Engineer: The target is a Streptomyces helix-hairpin-helix domain-containing protein: MPTPTAEELLASVSGLSPNQAQQIADHIDQCRDLLTAGTGMDTVQQHLKDQGVPIIRAILITTRLIGDHPSKLRAAREIVECSPARTPDTAPSRPKHPAP

The starting nanobody is: QVQLVESGGGMVQPGGSLRLSCAASGFTFSNYFMSWVRRAPGKGPEWVSTIMPDYALADYADSVKGRFTISRDNAKNTLYLQMNSLKPEDTALYYCAKDSRTVPSGPDYWGQGTQVTVSS

The two are predicted to dock like this:
Amino acid sequence: MPTPTAEELLASVSGLSPNQAQQIADHIDQCRDLLTAGTGMDTVQQHLKDQGVPIIRAILITTRLIGDHPSKLRAAREIVECSPARTPDTAPSRPKHPAP
Amino acid sequence: QVQLVESGGGMVQPGGSLRLSCAASGFTFSNYFMSWVRRAPGKGPEWVSTIMPDYALADYADSVKGRFTISRDNAKNTLYLQMNSLKPEDTALYYCAKDSRTVPSGPDYWGQGTQVTVSS
Repeated sequence: MPTPTAEELLASVSGLSPNQAQQIADHIDQCRDLLTAGTGMDTVQQHLKDQGVPIIRAILITTRLIGDHPSKLRAAREIVECSPARTPDTAPSRPKHPAP
Repeated sequence: QVQLVESGGGMVQPGGSLRLSCAASGFTFSNYFMSWVRRAPGKGPEWVSTIMPDYALADYADSVKGRFTISRDNAKNTLYLQMNSLKPEDTALYYCAKDSRTVPSGPDYWGQGTQVTVSS
């Protein structure tokens, strides 16, 4: 039987198989344990990278770690993409502001 | 080369609906976050909504939550914005924007825009 975290994911996130939902749920539960143990979010993001979790899935996982938030996708994306674990080897080029 | 072509704008009365489209080419559309940004007369750009490549997760500006729905069709390389319950303050030039996958995140290309005008 899927865990409560996996059942919630299947109910709220489209495009997940039961196996994917359980894998994501296991990572969410591991990351919650790390945060409860007093580690920082940078350590959580390194853990996800070490486990082979791709950036897009890490963003979904992170939305479940930061609680309900009106802009949680933007907040989660910033956490993951700006983490030391995920920063590119070379400095990124900064695009110009969106026009106009 | 990246191209984004917005369409579907027009004039509509308050309370009406419009559906904007953005045809994308020149990049692997399904790999990128996509956004809608608008520019009202005399104002700077205002972020409207962003959608993930996967999982159908999206964010919205507070001013459009509950009224606008962003969506994408990765097989057709097309981004959409369904706009319901339109208000005069929604009058703007609406741009489709390709986001970067690198950090810091943010739009790196945008189209010419499609005009939405909401008036009595």

Where does it sit?

Analyst: On a mostly helical target surface, with hydrophobic Ile56, Ile59, Leu60 and Leu73 beside charged Arg77 and Glu81. All complexes here are modelled, and all binding outcomes are predictions, not measurements. Numbering runs sequentially along each chain. Every mutation is in the nanobody, applied to the best design so far, the parent sequence.

Engineer: Is binding impaired by tyrosine in place of Asp99 and tryptophan in place of Pro107? Asp99 salt-bridges target Arg77; Pro107 grazes target Pro98.

Analyst: Yes, predicted binding falls sharply, with no reliable pose. Lost charge pairing or added bulk could be responsible.

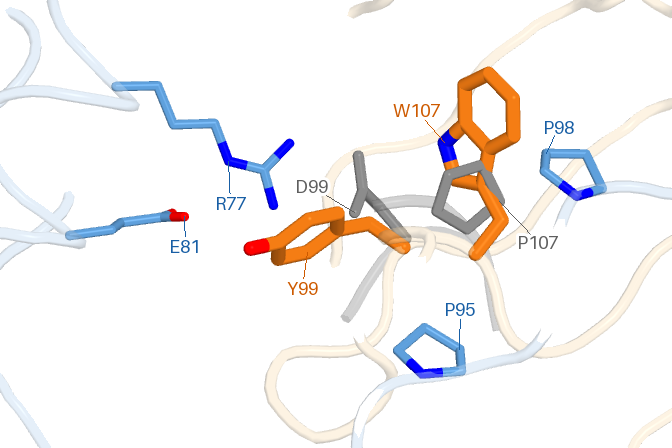
Tyrosine and tryptophan (orange) in place of Asp99 and Pro107 (gray), overlaid on the parent pose near target Arg77 and Pro98 (blue). Each close-up shows one of several predicted models, with close polar atoms joined by dashes; some don't hold up in repeat predictions, and the text doesn't count them.

Engineer: I'm tempted to drop valine in place of Met52 with isoleucine in place of Pro53. Both originals touch target Ile56, the methionine also Ile59 and Leu73. Would I miss a better binder?

Analyst: No, expected binding declines steeply, and placement is uncertain. Branched side chains may fit poorly together here.

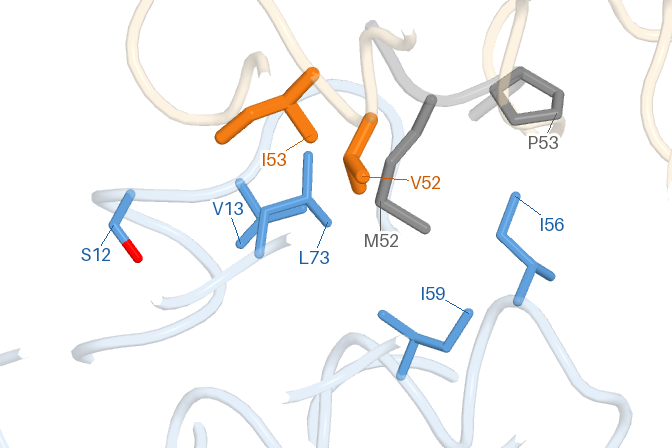
Binder Val52 and Ile53 near target Ile56, Ile59 and Leu73.

Engineer: Does alanine in place of Tyr55, with tyrosine in place of Ala58, retain, exceed or fall short of the parent's binding? Tyr55 contacts target Val13, Leu16, Ile56, Arg57 and Leu60; Ala58 brushes target Leu73.

Analyst: It falls short in prediction, without a dependable pose. Alanine probably leaves the ring's hydrophobic patch uncovered.

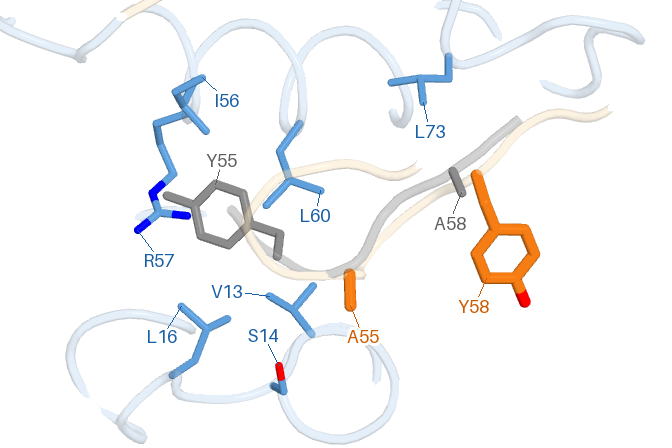
Binder Ala55 and Tyr58 near target Val13, Leu60 and Leu73.

Engineer: Does glutamate in place of Asp99, with lysine in place of Pro104, impair binding? Asp99 pairs with target Arg77; Pro104 skims target Arg94.

Analyst: Not at all; predicted binding improves, making this the parent sequence. Glu99 only grazes target Arg77, and Lys104 target Cys82. However, binder Val103 trades target Cys82 for packing against Arg77 and Glu78 and a backbone hydrogen bond to Glu81, suggesting a better-seated CDR3 loop.

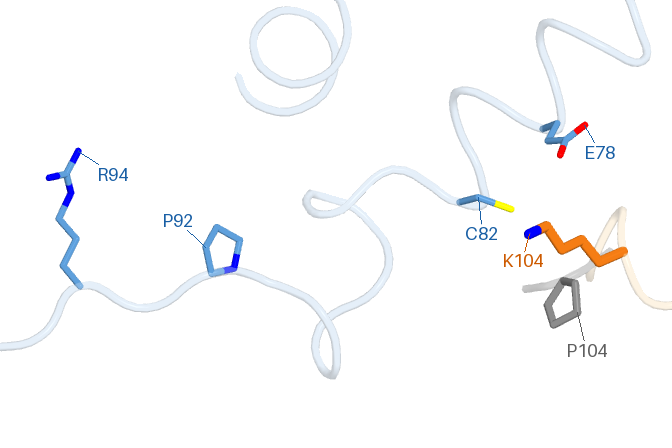
Lysine in place of Pro104 near target Cys82 and Arg94.

Engineer: Would I lose anything by dropping phenylalanine in place of Tyr55, asparagine in place of Asp59 and alanine in place of Glu99? Tyr55 covers the hydrophobic patch, Asp59 hydrogen-bonds to the backbone of target Lys72, Leu73 and Arg74, and Glu99 brushes target Arg77.

Analyst: No, this candidate is predicted far weaker, with no settled pose. Those backbone amides may prefer a charged acceptor.

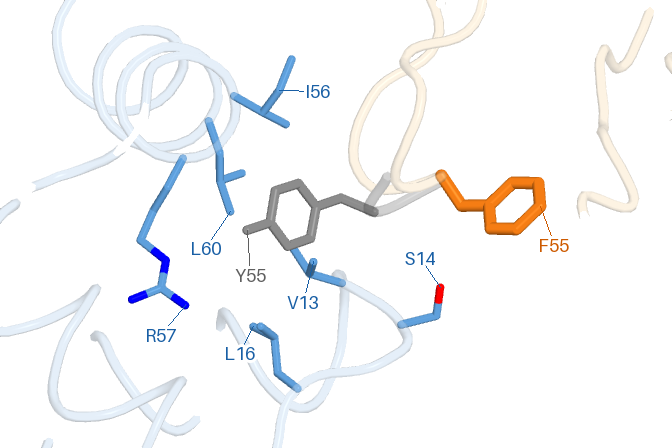
Binder Phe55 overlaid on the parent pose near target Leu16 and Ile56.

Engineer: Compare tryptophan in place of Phe33, plus leucine in place of Asp59, with the parent. Phe33 lies against target Ile59, Leu73 and Arg77; Asp59 holds the target backbone.

Analyst: Computed binding falls far short, and the pose is unresolved. Leucine's side chain cannot hydrogen-bond, and tryptophan may crowd the interface.

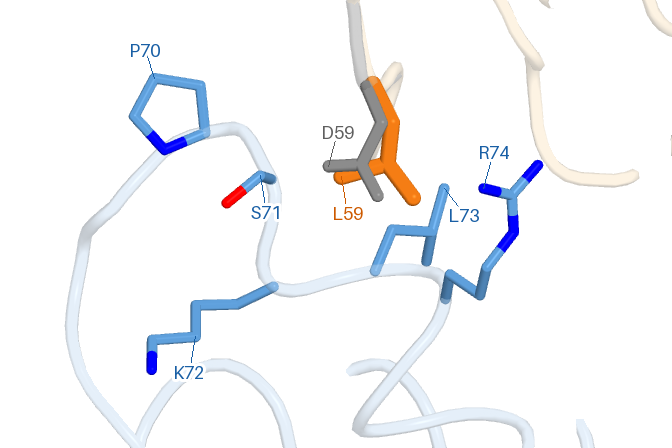
Binder Leu59 overlaid on the parent pose near target Lys72 and Leu73.

Engineer: Is binding hurt by alanine in place of Pro53, threonine in place of Tyr55 and glycine in place of Asp59? The originals meet target Ile56, the hydrophobic patch and the backbone, respectively.

Analyst: Yes, severely in the model, which finds no convincing placement. Smaller residues probably sacrifice both packing and hydrogen bonds.

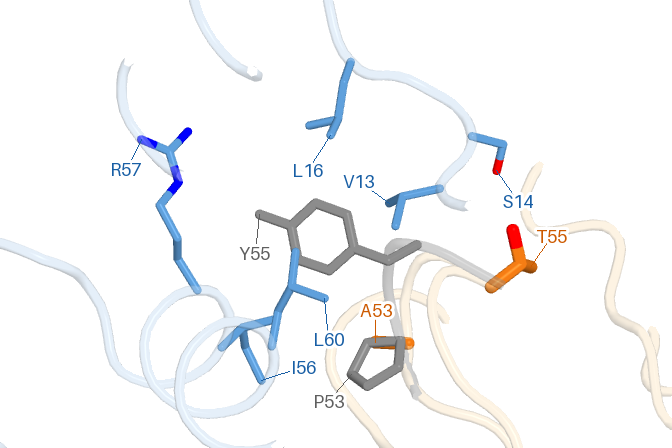
Binder Ala53 and Thr55 overlaid on the parent pose near target Ile56 and Leu60.

Engineer: Should I discard aspartate in place of Phe33, isoleucine in place of Tyr55 and phenylalanine in place of Asp59? The existing rings cover target Ile59 and Ile56; Asp59 bonds to target backbone.

Analyst: Yes, predicted binding plunges, leaving no trustworthy pose. Charge against hydrophobic surface and a ring against amides both seem mismatched.

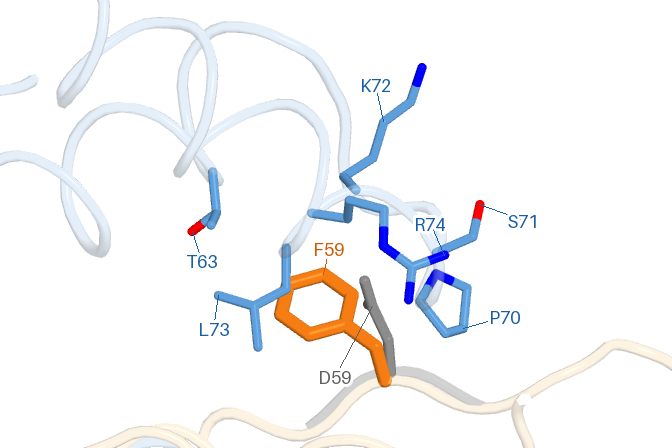
Binder Phe59 overlaid on the parent pose near target Ser71 and Leu73.

Engineer: Does leucine in place of Phe33, with alanine in place of Ser100, match the parent? Both originals contact target Arg77, the serine through its backbone.

Analyst: Modelled binding falls short. Ala100 keeps that hydrogen bond, but Leu33 loses target Ile59 and Leu73, suggesting the ring's reach matters.

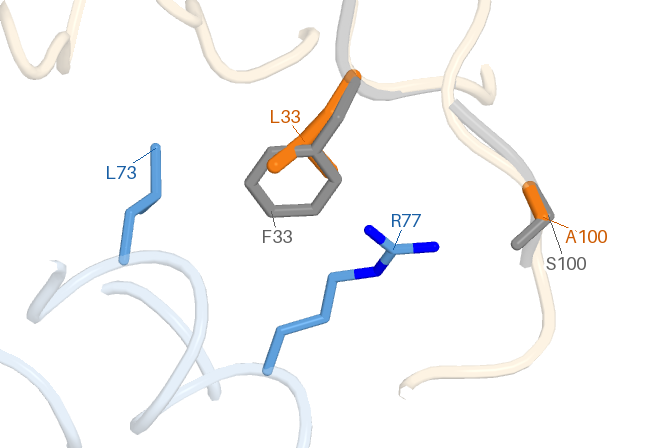
Binder Leu33 and Ala100 near target Leu73 and Arg77, with the parent overlaid.

Engineer: Is binding impaired by glutamine in place of Phe33, valine in place of Asp59 and aspartate in place of Val103? Phe33 and Asp59 touch target Leu73; Val103 meets target Arg77, Glu78 and Glu81.

Analyst: Yes, a large loss is predicted, with no clear pose. Besides the likely loss of packing and hydrogen bonds, Asp103 may repel the glutamates.

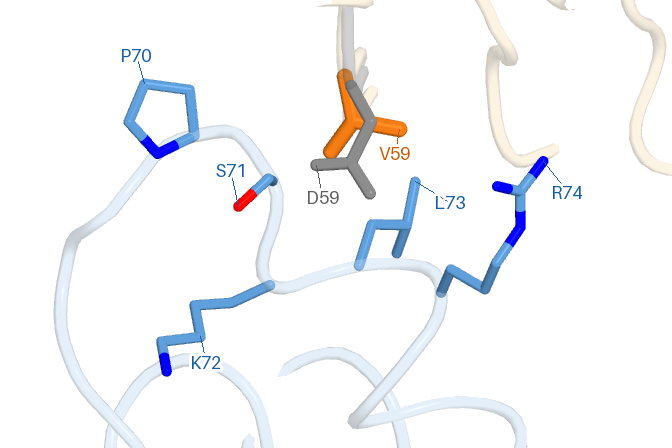
Binder Val59 overlaid on the parent pose near target Leu73 and Arg74.

Engineer: Would skipping threonine in place of Phe33, with valine in place of Ala58, cost me a better binder? Phe33 spans target Ile59, Leu73 and Arg77; Ala58 skims target Leu73.

Analyst: No, expected binding declines. Thr33 hardly reaches target Arg77, and the pose shifts. Binder Glu99 gains a salt bridge to that arginine while binder Ser100 loses its bond there. Lost packing plausibly outweighs the gains.

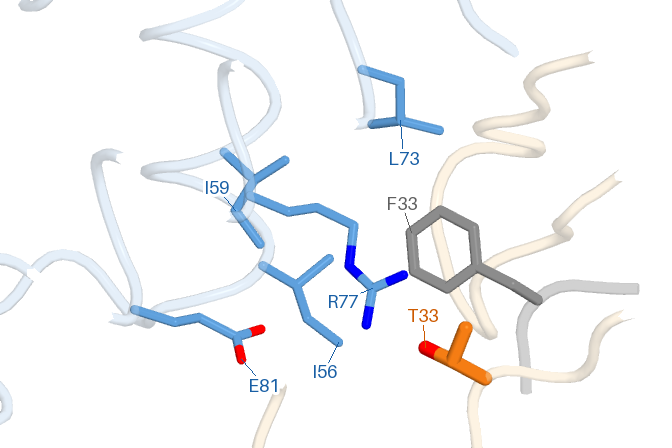
Threonine in place of Phe33 near target Ile59 and Arg77.

Engineer: Determine how threonine in place of Leu57, with glutamate in place of Ser105, compares. Leu57 rests on target Leu60; Ser105 has no steady partner.

Analyst: It exceeds the parent's predicted binding and is carried forward. Thr57 merely brushes target Leu60 and Leu73, while Glu105 meets target Ser93. The pose shifts, bringing binder Phe33 onto target Ile56 and binder Trp110 onto target Pro98 and Ala99, which may explain the gain.

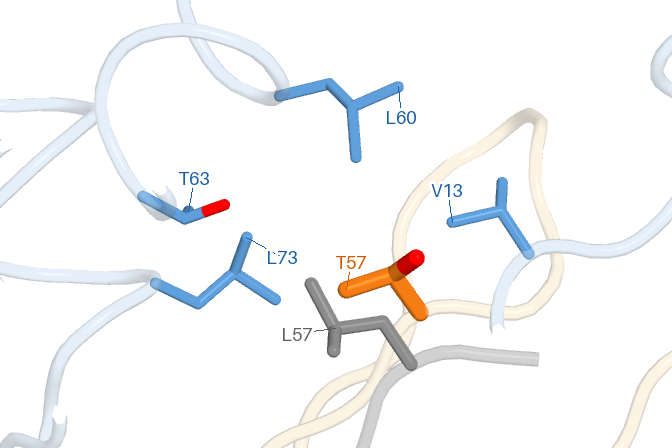
Threonine in place of Leu57 near target Leu60 and Leu73.

Engineer: Does binding suffer with glutamate in place of Phe33, isoleucine in place of Asp59 and aspartate in place of Lys104? Phe33 covers hydrophobic target residues, Asp59 holds target backbone, and Lys104 grazes target Cys82 and Lys96.

Analyst: Yes, heavily in prediction, and no reliable pose emerges. Losing the ring and the backbone bonds is a likely cause.

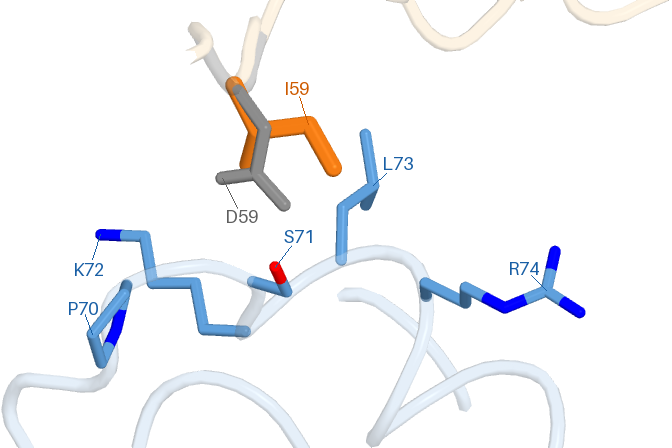
Binder Ile59 overlaid on the parent pose near target Lys72 and Leu73.

Engineer: I'm tempted to drop isoleucine in place of Met52 with leucine in place of Thr57. Met52 contacts target Ile56, Ile59 and Leu73; Thr57 skims target Leu60 and Leu73. Would I miss anything?

Analyst: No, computed binding declines. Leu57 packs against both its neighbors, but Ile52 keeps only target Ile56, perhaps lacking reach in this loop.

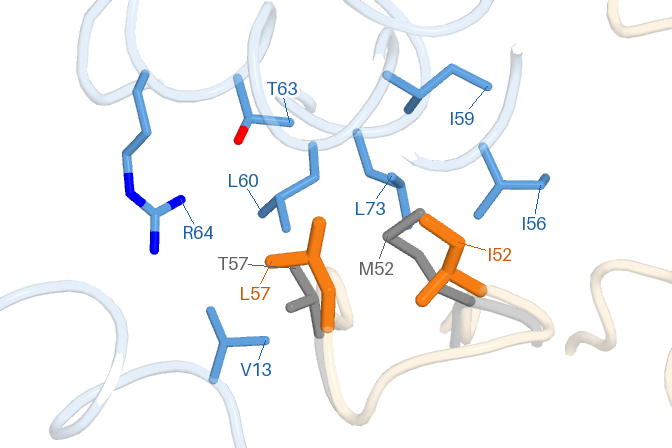
Binder Ile52 and Leu57 near target Ile56, Leu60 and Leu73.

Engineer: Is binding retained with phenylalanine in place of Tyr55, serine in place of Thr102 and arginine in place of Glu105? Tyr55 now also hydrogen-bonds to target Ser14 and Arg57; Thr102 brushes target Arg77, Glu81 and Ser93; Glu105 touches that serine.

Analyst: The candidate is predicted to fall short. Phe55 loses both bonds and target Val13, and Arg105 finds no stable partner. Either loss could contribute.

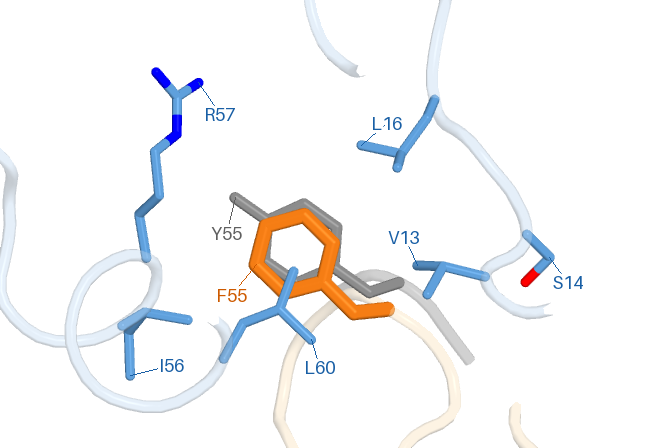
Phenylalanine in place of Tyr55 near target Val13, Ser14 and Arg57.

Engineer: Is binding impaired by glutamate in place of Asp59 and tyrosine in place of Val103? Asp59 bonds to target Lys72 and Leu73; Val103 lies against target Arg74, Arg77, Glu78 and Glu81.

Analyst: Yes, greatly in the model, although Glu59 salt-bridges target Arg74. Target Leu73 loses that hydrogen bond and its contact with binder Phe33, and Tyr103 packs less widely. Both replacements may be too large.

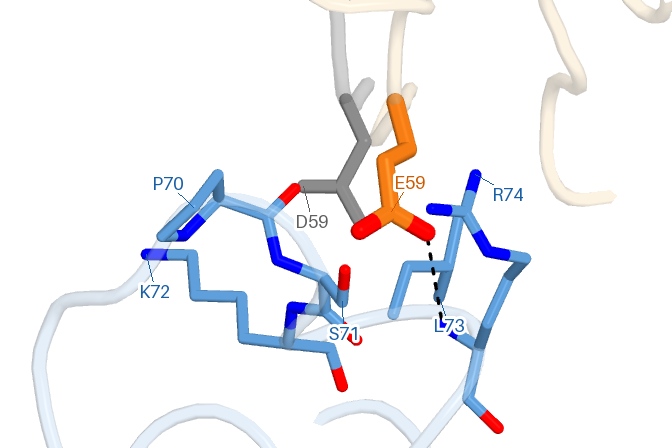
Glutamate in place of Asp59 near target Leu73 and Arg74.

Engineer: Would dropping isoleucine in place of Met52, glycine in place of Ala56 and leucine in place of Thr57 mean missing a better binder? Met52 contacts target Ile56, Ile59 and Leu73; Ala56 grazes target Ser14, and Thr57 target Leu60 and Leu73.

Analyst: Yes, keep it; predicted binding is far better. Ile52 retains methionine's contacts, Leu57 packs against target Leu60 and Leu73, and binder Gly56 and Tyr55 gain backbone hydrogen bonds to target Ser14. Only glycine separates this from the weaker Ile52 and Leu57 candidate, so its flexibility probably lets the loop settle.

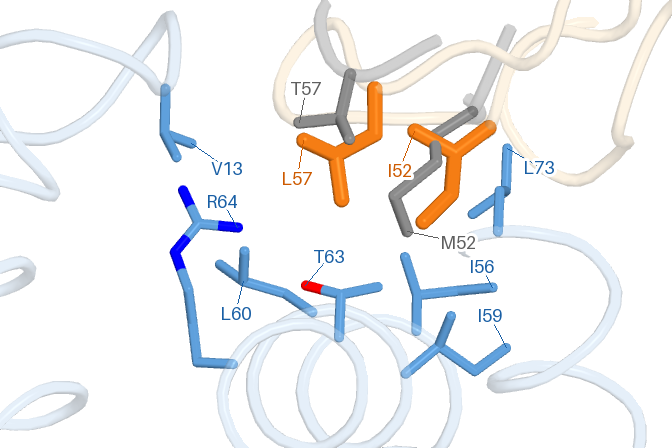
Binder Ile52 and Leu57 near target Ile59, Leu60 and Leu73.

Engineer: Which candidate leads overall?

Analyst: That one, predicted to bind far better than the start. It carries Ile52, Gly56, Glu99, Lys104 and Glu105, with Leu57 restored: QVQLVESGGGMVQPGGSLRLSCAASGFTFSNYFMSWVRRAPGKGPEWVSTIIPDYGLADYADSVKGRFTISRDNAKNTLYLQMNSLKPEDTALYYCAKESRTVKEGPDYWGQGTQVTVSS

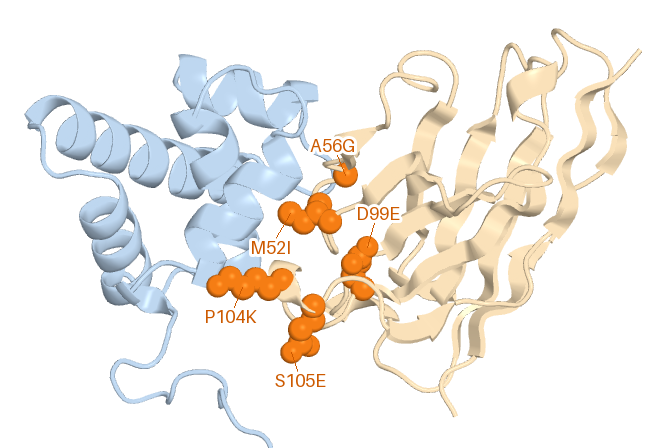
The final complex, target pale blue and binder pale orange, with side chains differing from the start as orange spheres.

Engineer: What does this target want from a binder?

Analyst: The predictions favor covering its hydrophobic surface with aromatic Phe33 and Tyr55, alongside Pro53 and aliphatic Ile52 and Leu57, that pair accompanied by flexible Gly56. They also favor short, acidic Asp59 against the target backbone, and compact Val103 on the charged helix, with CDR3 backbone bonds to target Arg77 and Glu81. They discourage replacing either ring, changing Asp59, or putting bulk or negative charge at binder position 103, though those mutations come in combinations, so individual blame remains an inference.